# Interface mutations in a minibinder against a DUF2116 zinc-ribbon protein

A lone methionine sat among the lysines, arginines, isoleucines and glycines of a mostly helical site on the target, a DUF2116 family Zn-ribbon domain-containing protein from Bacteroidota. Every structure and binding outcome described here was computed rather than measured.

Target sequence: MSRLCLNCNEPVLGRTDKKFCTDFCRNIFNNRKNQCENLCIKETNKILKKNHSILTGIAAGKRKKIKKTELERMGFNFCFHTGIQTKKGKTQFVCYDKGFMFSGEDTVILSEMKSQNI

Starting 72-residue minibinder: SNAILDNMKERIAVMKELNPDDPEFQAKLDRLMARVERFEKIYEASPGSDEYLDRAEDAFFAAIYEFFNANQ

The predicted pose of the binder on its target:
Amino acid sequence: MSRLCLNCNEPVLGRTDKKFCTDFCRNIFNNRKNQCENLCIKETNKILKKNHSILTGIAAGKRKKIKKTELERMGFNFCFHTGIQTKKGKTQFVCYDKGFMFSGEDTVILSEMKSQNI
Amino acid sequence: SNAILDNMKERIAVMKELNPDDPEFQAKLDRLMARVERFEKIYEASPGSDEYLDRAEDAFFAAIYEFFNANQ
Repeated sequence: MSRLCLNCNEPVLGRTDKKFCTDFCRNIFNNRKNQCENLCIKETNKILKKNHSILTGIAAGKRKKIKKTELERMGFNFCFHTGIQTKKGKTQFVCYDKGFMFSGEDTVILSEMKSQNI
Repeated sequence: SNAILDNMKERIAVMKELNPDDPEFQAKLDRLMARVERFEKIYEASPGSDEYLDRAEDAFFAAIYEFFNANQ
């Protein structure tokens, strides 16, 4: 059985260390592998980075309360966070060094986290 | 118009509404808007570049961090 190209499964001729029949096949294989491995991570990181960026902008204005609808206008995704903790019987969501907590039906309370969550 | 670029503008607009009487904060938002307008002009010259939009969005997040995370 001949050595086979890792991308197209055609026989590979020449040097014993040759793994692809052409540079085109090598590039396709490497690009496909990298894309598949990173897709869910890349998409999740993008959402988390956007959430963090939104909270950073609001925190700079020294506001501790914001309407849920205002966060939605900015594209905040409430389903994505880096952690959860309980403080005084209430759930606080963590997004890196920022925190958010629901207050009633329409208000979100913001906080700063110390460097205890990475 | 592009949805990613439009979201950047909407975020700036919301932040301006939340802090209307802080001239230093408003000046930072004006600088940020100027960057978004530059991203938009370059994108219009080369439409359909998804890689450019990803880089522009990352640069926007970095600018927010740089302008507003000065130990605040």

Binder helix 1 lay against that methionine, target Met74, helix 2 reached target Ala60 and Gly61, and helix 3 followed the target from Lys46 to Ala60. Each design was compared with the parent sequence, the best one up to that point. Residues below belong to the binder unless assigned to the target.

## The methionine and the alanine-glycine patch

As a result of Val14His+Phe61Gln+Tyr65Gln, much predicted affinity was lost. Val14 had rested on target Arg73 and Met74, Phe61 on target Lys49, Lys50 and Ser53, and Tyr65 on target His52. The variant could not be placed reliably, perhaps because it offered less nonpolar surface, though no single mutation could be blamed.

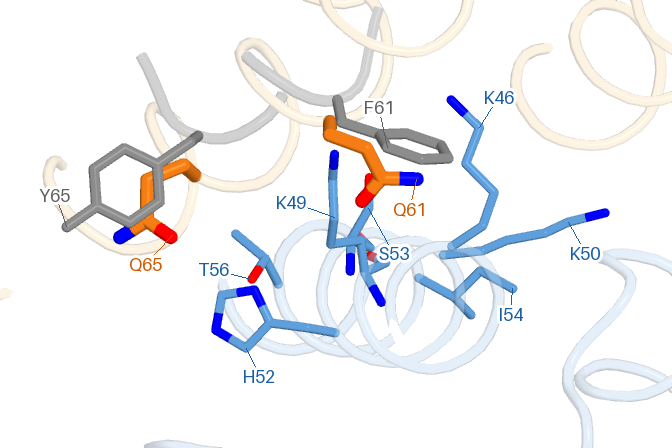
Phe61Gln and Tyr65Gln overlaid on the parent pose, with old side chains gray, new ones orange, and target residues including Lys49, His52 and Ser53 blue. Here and below, any dashes link polar atoms that lie close in one sampled model; the text counts only contacts that most of the models share.

Taken alone, the Lys16Arg variant was predicted to bind far less tightly than the parent sequence. Lys16, in helix 1, had made no lasting target contact, yet this conservative exchange left the binding mode unresolved. The contacts did not explain the loss.

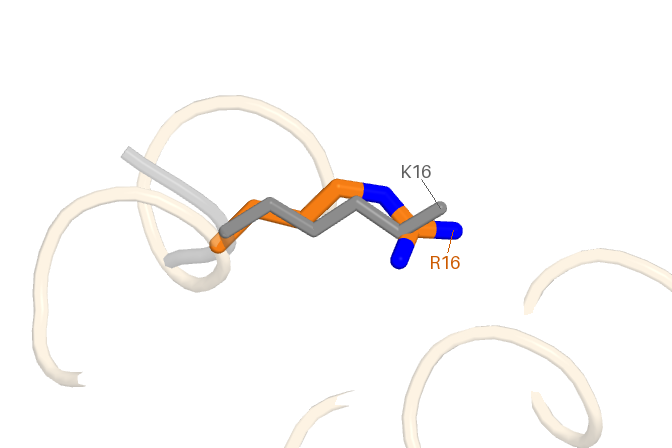
Lys16Arg overlaid on the parent pose, with no target residue close enough to draw.

Swapping in Phe25Ala left a much weaker predicted binder. The helix 2 ring had covered target Ala60 and Gly61, and without it no dependable complex emerged. Such small residues leave a flat surface, which a methyl group probably could not reach.

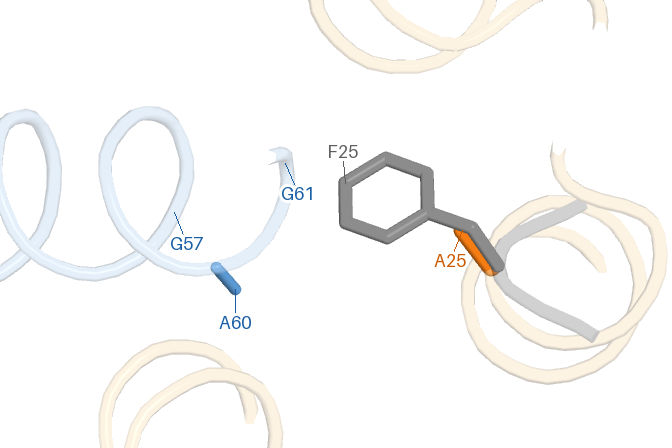
Phe25Ala overlaid on the parent pose, beside target Gly57, Ala60 and Gly61.

For Glu10Lys+Met15Arg, predicted binding was sharply down. In helix 1, Glu10 had formed a salt bridge with target Arg73, while Met15 had lain against target Gly57 and Met74. The variant found no settled position, plausibly because either new positive charge suited this basic, partly nonpolar surface poorly.

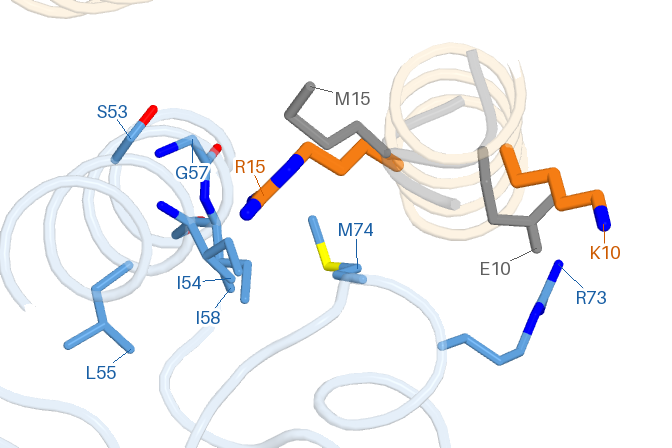
Glu10Lys+Met15Arg overlaid on the parent pose, near target Gly57, Arg73 and Met74.

As a result of Phe25Ser, computed affinity fell steeply. The ring over target Ala60 and Gly61 was again removed, and the placement again became uncertain. Since serine and alanine fared alike, lost bulk seemed a likelier cause than added polarity.

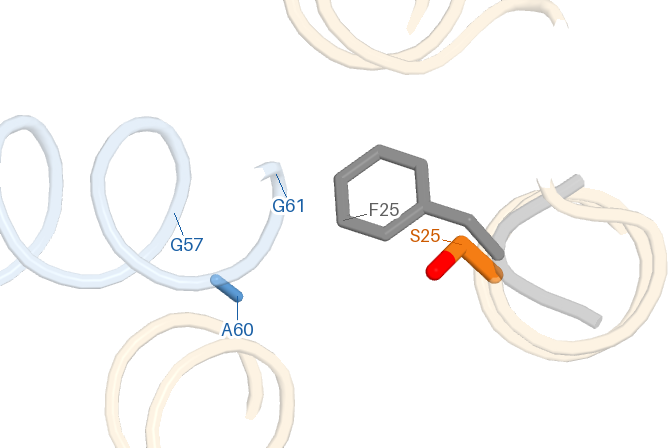
Phe25Ser overlaid on the parent pose, facing target Gly57, Ala60 and Gly61.

The Glu17Tyr+Asp58Tyr+Phe68Lys variant was expected to bind far less tightly than the parent sequence, still the starting design. It gave up the salt bridges from Glu17 to target Arg73 and from Asp58 to target Lys49, along with the Phe68 ring against target Ala60. No trustworthy complex resulted, and these losses could not be separated.

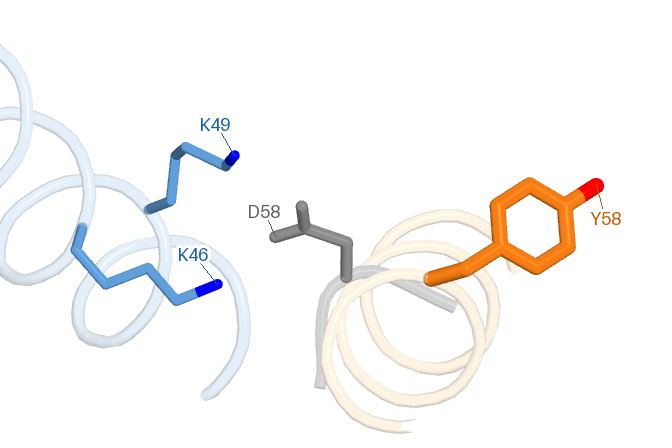
Asp58Tyr overlaid on the parent pose, near target Lys46 and Lys49.

## Helix 3 and the lysine-rich face

Swapping in Phe67Tyr gave a stronger predicted binder, which became the parent sequence. Neither ring contacted the target consistently, although Phe61 now also reached target Lys46. The effect was presumably indirect, perhaps a shift in how helix 3 was seated.

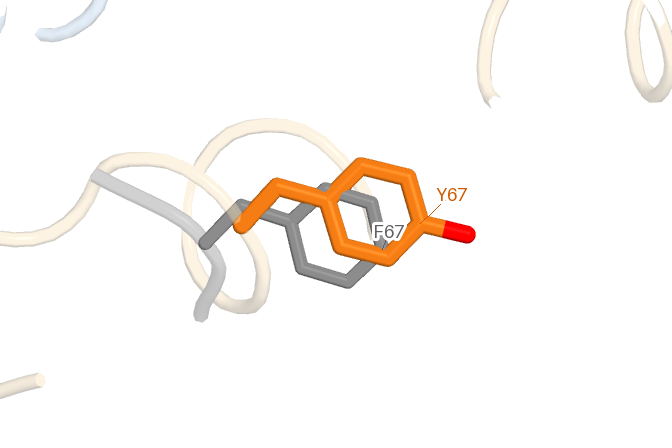
Phe67Tyr, with no target residue close enough to draw.

For Phe61Asp+Asn71Asp, predicted binding was up, and both mutations were carried forward. Phe61 had spread across target Lys46, Lys49, Lys50 and Ser53, whereas Asp61 hydrogen-bonded to that serine and brought a probably favorable negative charge near the lysines. Asp71, in the terminal loop, only grazed target Lys62, and Leu18 gained packing against target Ile58 and Ile66. Neither mutation was tested alone.

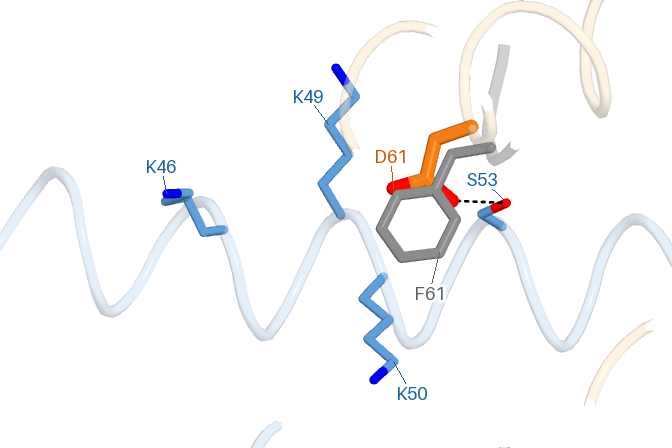
Phe61Asp among target Lys46, Lys49, Lys50 and Ser53.

As a result of Tyr65Thr, modelled affinity was essentially neither gained nor lost, and the parent sequence was retained. Tyr65 had lain against target His52, Ser53 and Thr56, hydrogen-bonding to the histidine and the serine backbone. Threonine kept none of this, suggesting that those contacts were dispensable, though a new salt bridge from Glu57 to target Lys50 may have compensated.

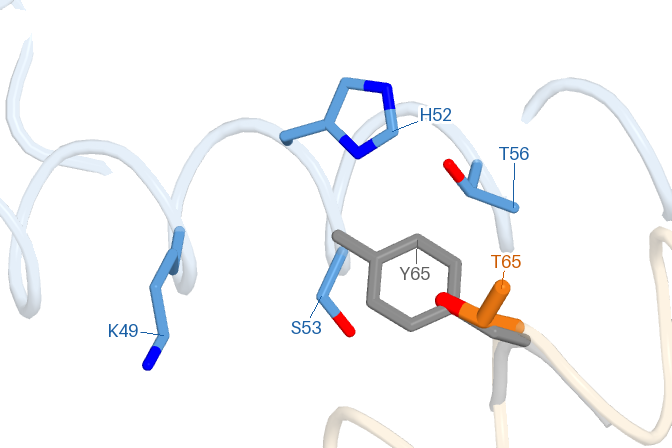
Tyr65Thr opposite target Lys49, His52, Ser53 and Thr56.

## The isoleucine patch and the histidine edge

The Ala13Leu+Leu18Ile variant was predicted to bind about as tightly as the parent sequence and was not kept. In helix 1, Leu13 lost alanine's marginal contact with target Arg73. Ile18 preserved leucine's contacts with target Ile58 and Arg63 while trading target Ile66 for Gly61, so a similar aliphatic side chain appeared to serve.

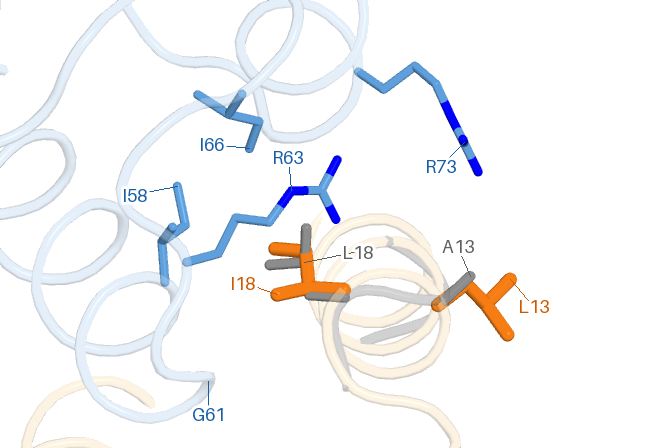
Ala13Leu+Leu18Ile with target Ile58, Gly61, Arg63, Ile66 and Arg73.

Swapping in Tyr65Asn left a roughly equivalent predicted binder, and the parent sequence stood. Asparagine lacked the tyrosine's hydrogen bonds and merely brushed target His52 and Thr56, while Arg11 gained contact with target Lys50. The ring again seemed to contribute little.

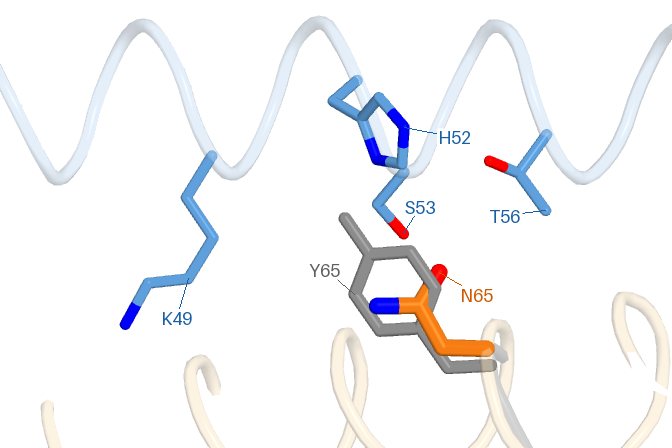
Tyr65Asn opposite target Lys49, His52, Ser53 and Thr56.

For Val14Ala+Asn19Tyr+Phe68Ile, computed binding was far down. Ala14 still met target Arg73 and Met74, Ile68 still met target Ala60, and loop residue 19 moved its hydrogen bond from the backbone of target Gly61 to that of Ile58. However, Met15, Leu18 and Phe25 lost their packing against target Met74, Ile58 and Gly61, respectively, suggesting that the combination loosened the surrounding nonpolar interface.

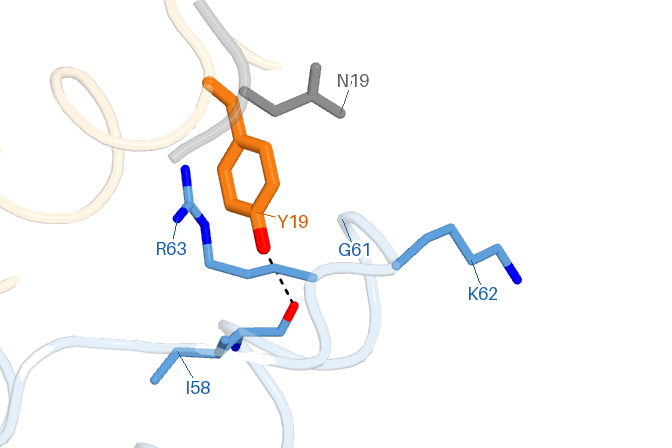
Asn19Tyr beside target Ile58, Gly61, Lys62 and Arg63.

As a result of Glu17Ala, predicted affinity hardly changed, and the mutation was not adopted. This helix 1 glutamate had paired with target Arg73 but also sat near target Glu70. Alanine only skimmed target Arg63, so the lost attraction and the relieved repulsion may have cancelled.

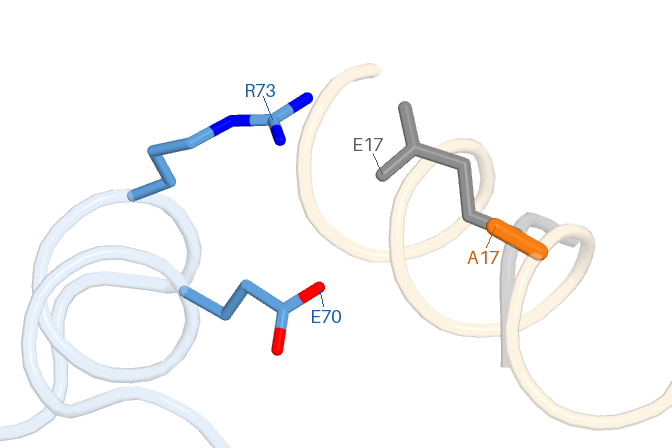
Glu17Ala near target Glu70 and Arg73.

Taken alone, the Leu18Tyr variant was expected to bind less tightly than the parent sequence. Tyrosine stayed against target Arg63 and Ile66 but lost target Ile58 and the backbone hydrogen bond to the arginine, while Asn19 lost its bond to target Gly61. The larger ring probably fitted this patch less well.

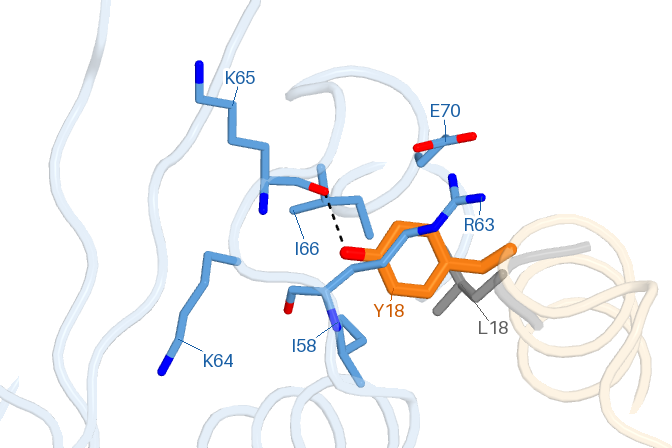
Leu18Tyr with target residues including Ile58, Arg63 and Ile66.

Swapping in Leu18Glu+Asp61Pro+Gln72Glu left a far weaker predicted binder with no well-defined placement. The replaced residues had supplied packing against the target isoleucines and hydrogen bonds to target Ser53 and the backbone of target Thr56. A charge on the nonpolar patch and a proline within helix 3 were both plausible causes.

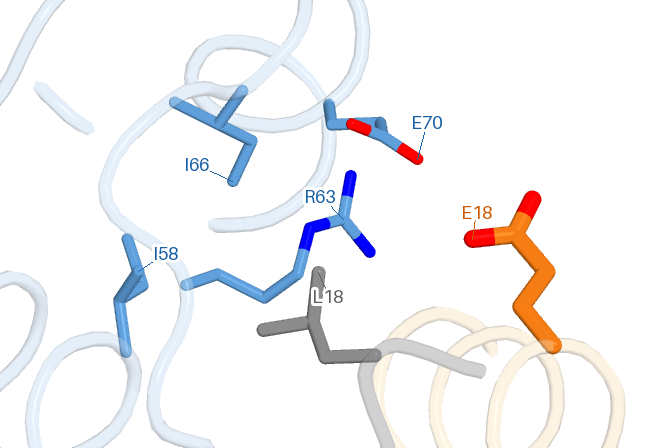
Leu18Glu overlaid on the parent pose, near target Ile58, Arg63, Ile66 and Glu70.

For Tyr65Ala, modelled binding was flat, and the parent sequence was kept. Alanine retained none of the contacts around target His52, and Met15 and Leu18 lost some of theirs. As with threonine, Glu57 gained a possibly offsetting salt bridge to target Lys50.

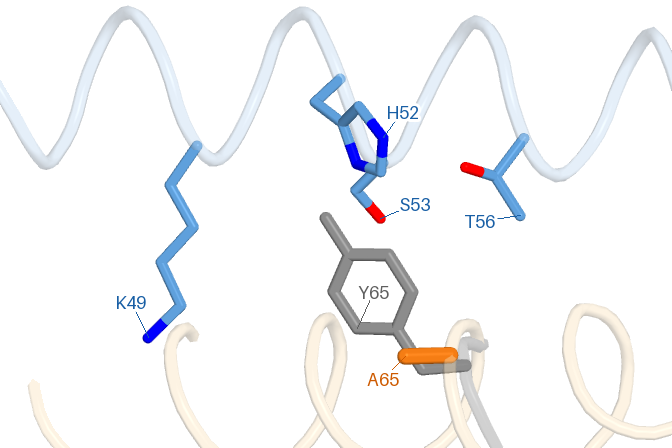
Tyr65Ala opposite target Lys49, His52, Ser53 and Thr56.

## Helix 2 and the nonpolar center

As a result of Ala27Lys+Leu32Ile, predicted affinity stayed about level, and neither mutation was carried forward. These helix 2 positions had no persistent target contact before or after, which probably explained the tolerance. Elsewhere, Asn69 came against target Thr56.

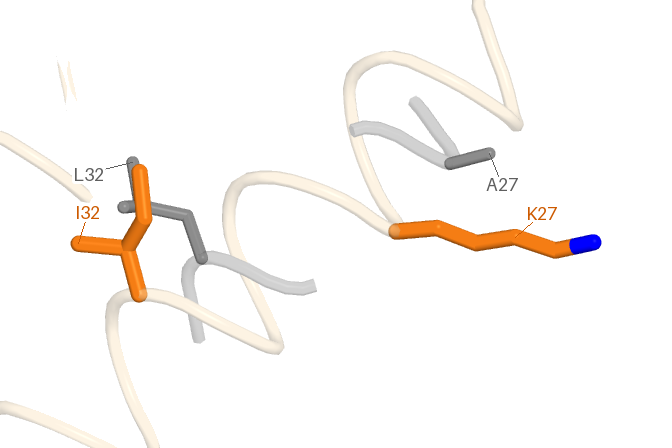
Ala27Lys+Leu32Ile, with no target residue close enough to draw.

The Leu18Lys+Asp54Gln variant was predicted to bind far less tightly than the parent sequence and could not be positioned reliably. It replaced the leucine against target Ile58 and Ile66 and removed a helix 3 salt bridge to target Lys46. Either charge at position 18 thus seemed unfavorable, although neither was tested alone.

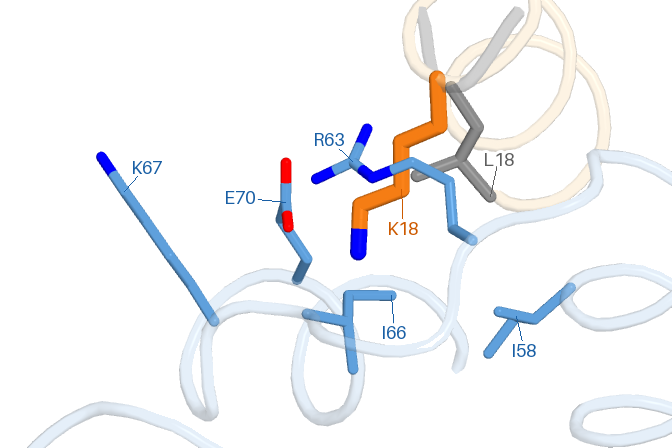
Leu18Lys overlaid on the parent pose, near target Ile58, Arg63 and Ile66.

Swapping in Met15Phe+Phe25Tyr+Tyr65Val gave a stronger predicted binder, and all three mutations were kept. Phe15 took over the contacts with target Gly57 and Met74. Tyr25 still covered target Ala60 and Gly61 and added packing and a hydrogen bond to the backbone of target Gly57, which has no side chain to shield it. Val65 touched only target Ser53. Fuller coverage of the flat patch was a plausible reason for the gain, but no mutation was isolated.

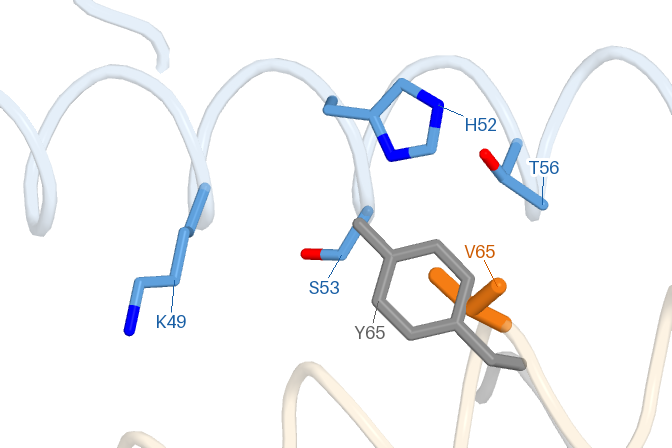
Tyr65Val opposite target Lys49, His52, Ser53 and Thr56.

## The interface as a whole

The best design was Met15Phe+Phe25Tyr+Phe61Asp+Tyr65Val+Phe67Tyr+Asn71Asp. It was predicted to bind far more tightly than the starting design, with a confidently modelled interface.

Final sequence: SNAILDNMKERIAVFKELNPDDPEYQAKLDRLMARVERFEKIYEASPGSDEYLDRAEDAFDAAIVEYFNADQ

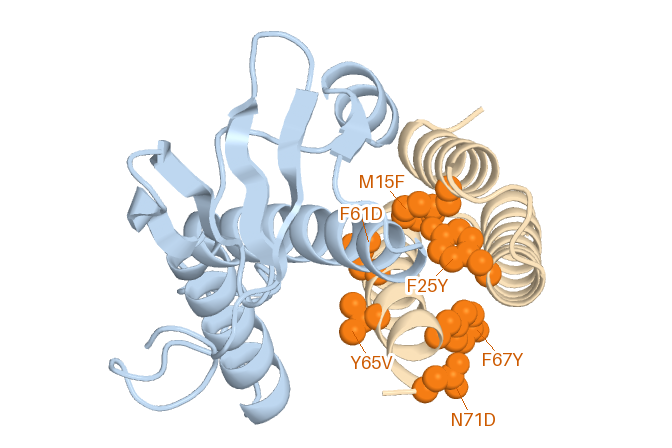
The final complex, with the target pale blue, the binder pale orange and side chains that differ from the start as orange spheres.

The predictions favored a nonpolar center: an aromatic ring at position 25 over target Gly57, Ala60 and Gly61, hydrophobic residues at 14 and 15 against target Met74, and leucine or isoleucine at 18 on the isoleucine patch. Around it they favored acidic side chains, with Glu10 paired to target Arg73, Glu57 and Asp58 to target Lys46, and Asp61 against target Lys50 and Ser53. Asn7 and Arg11 supplied hydrogen bonds but were never varied. Tyrosine was preferred over phenylalanine at 67 despite lacking steady target contact, while position 65 accepted several smaller residues and position 17 accepted alanine.

The predictions disfavored small residues at 25, tyrosine at 18 and, for no evident reason, arginine at 16. On the weaker evidence of combined mutations, they also argued against either charge at 18, positive charge at 10, 15 or 68, and proline at 61.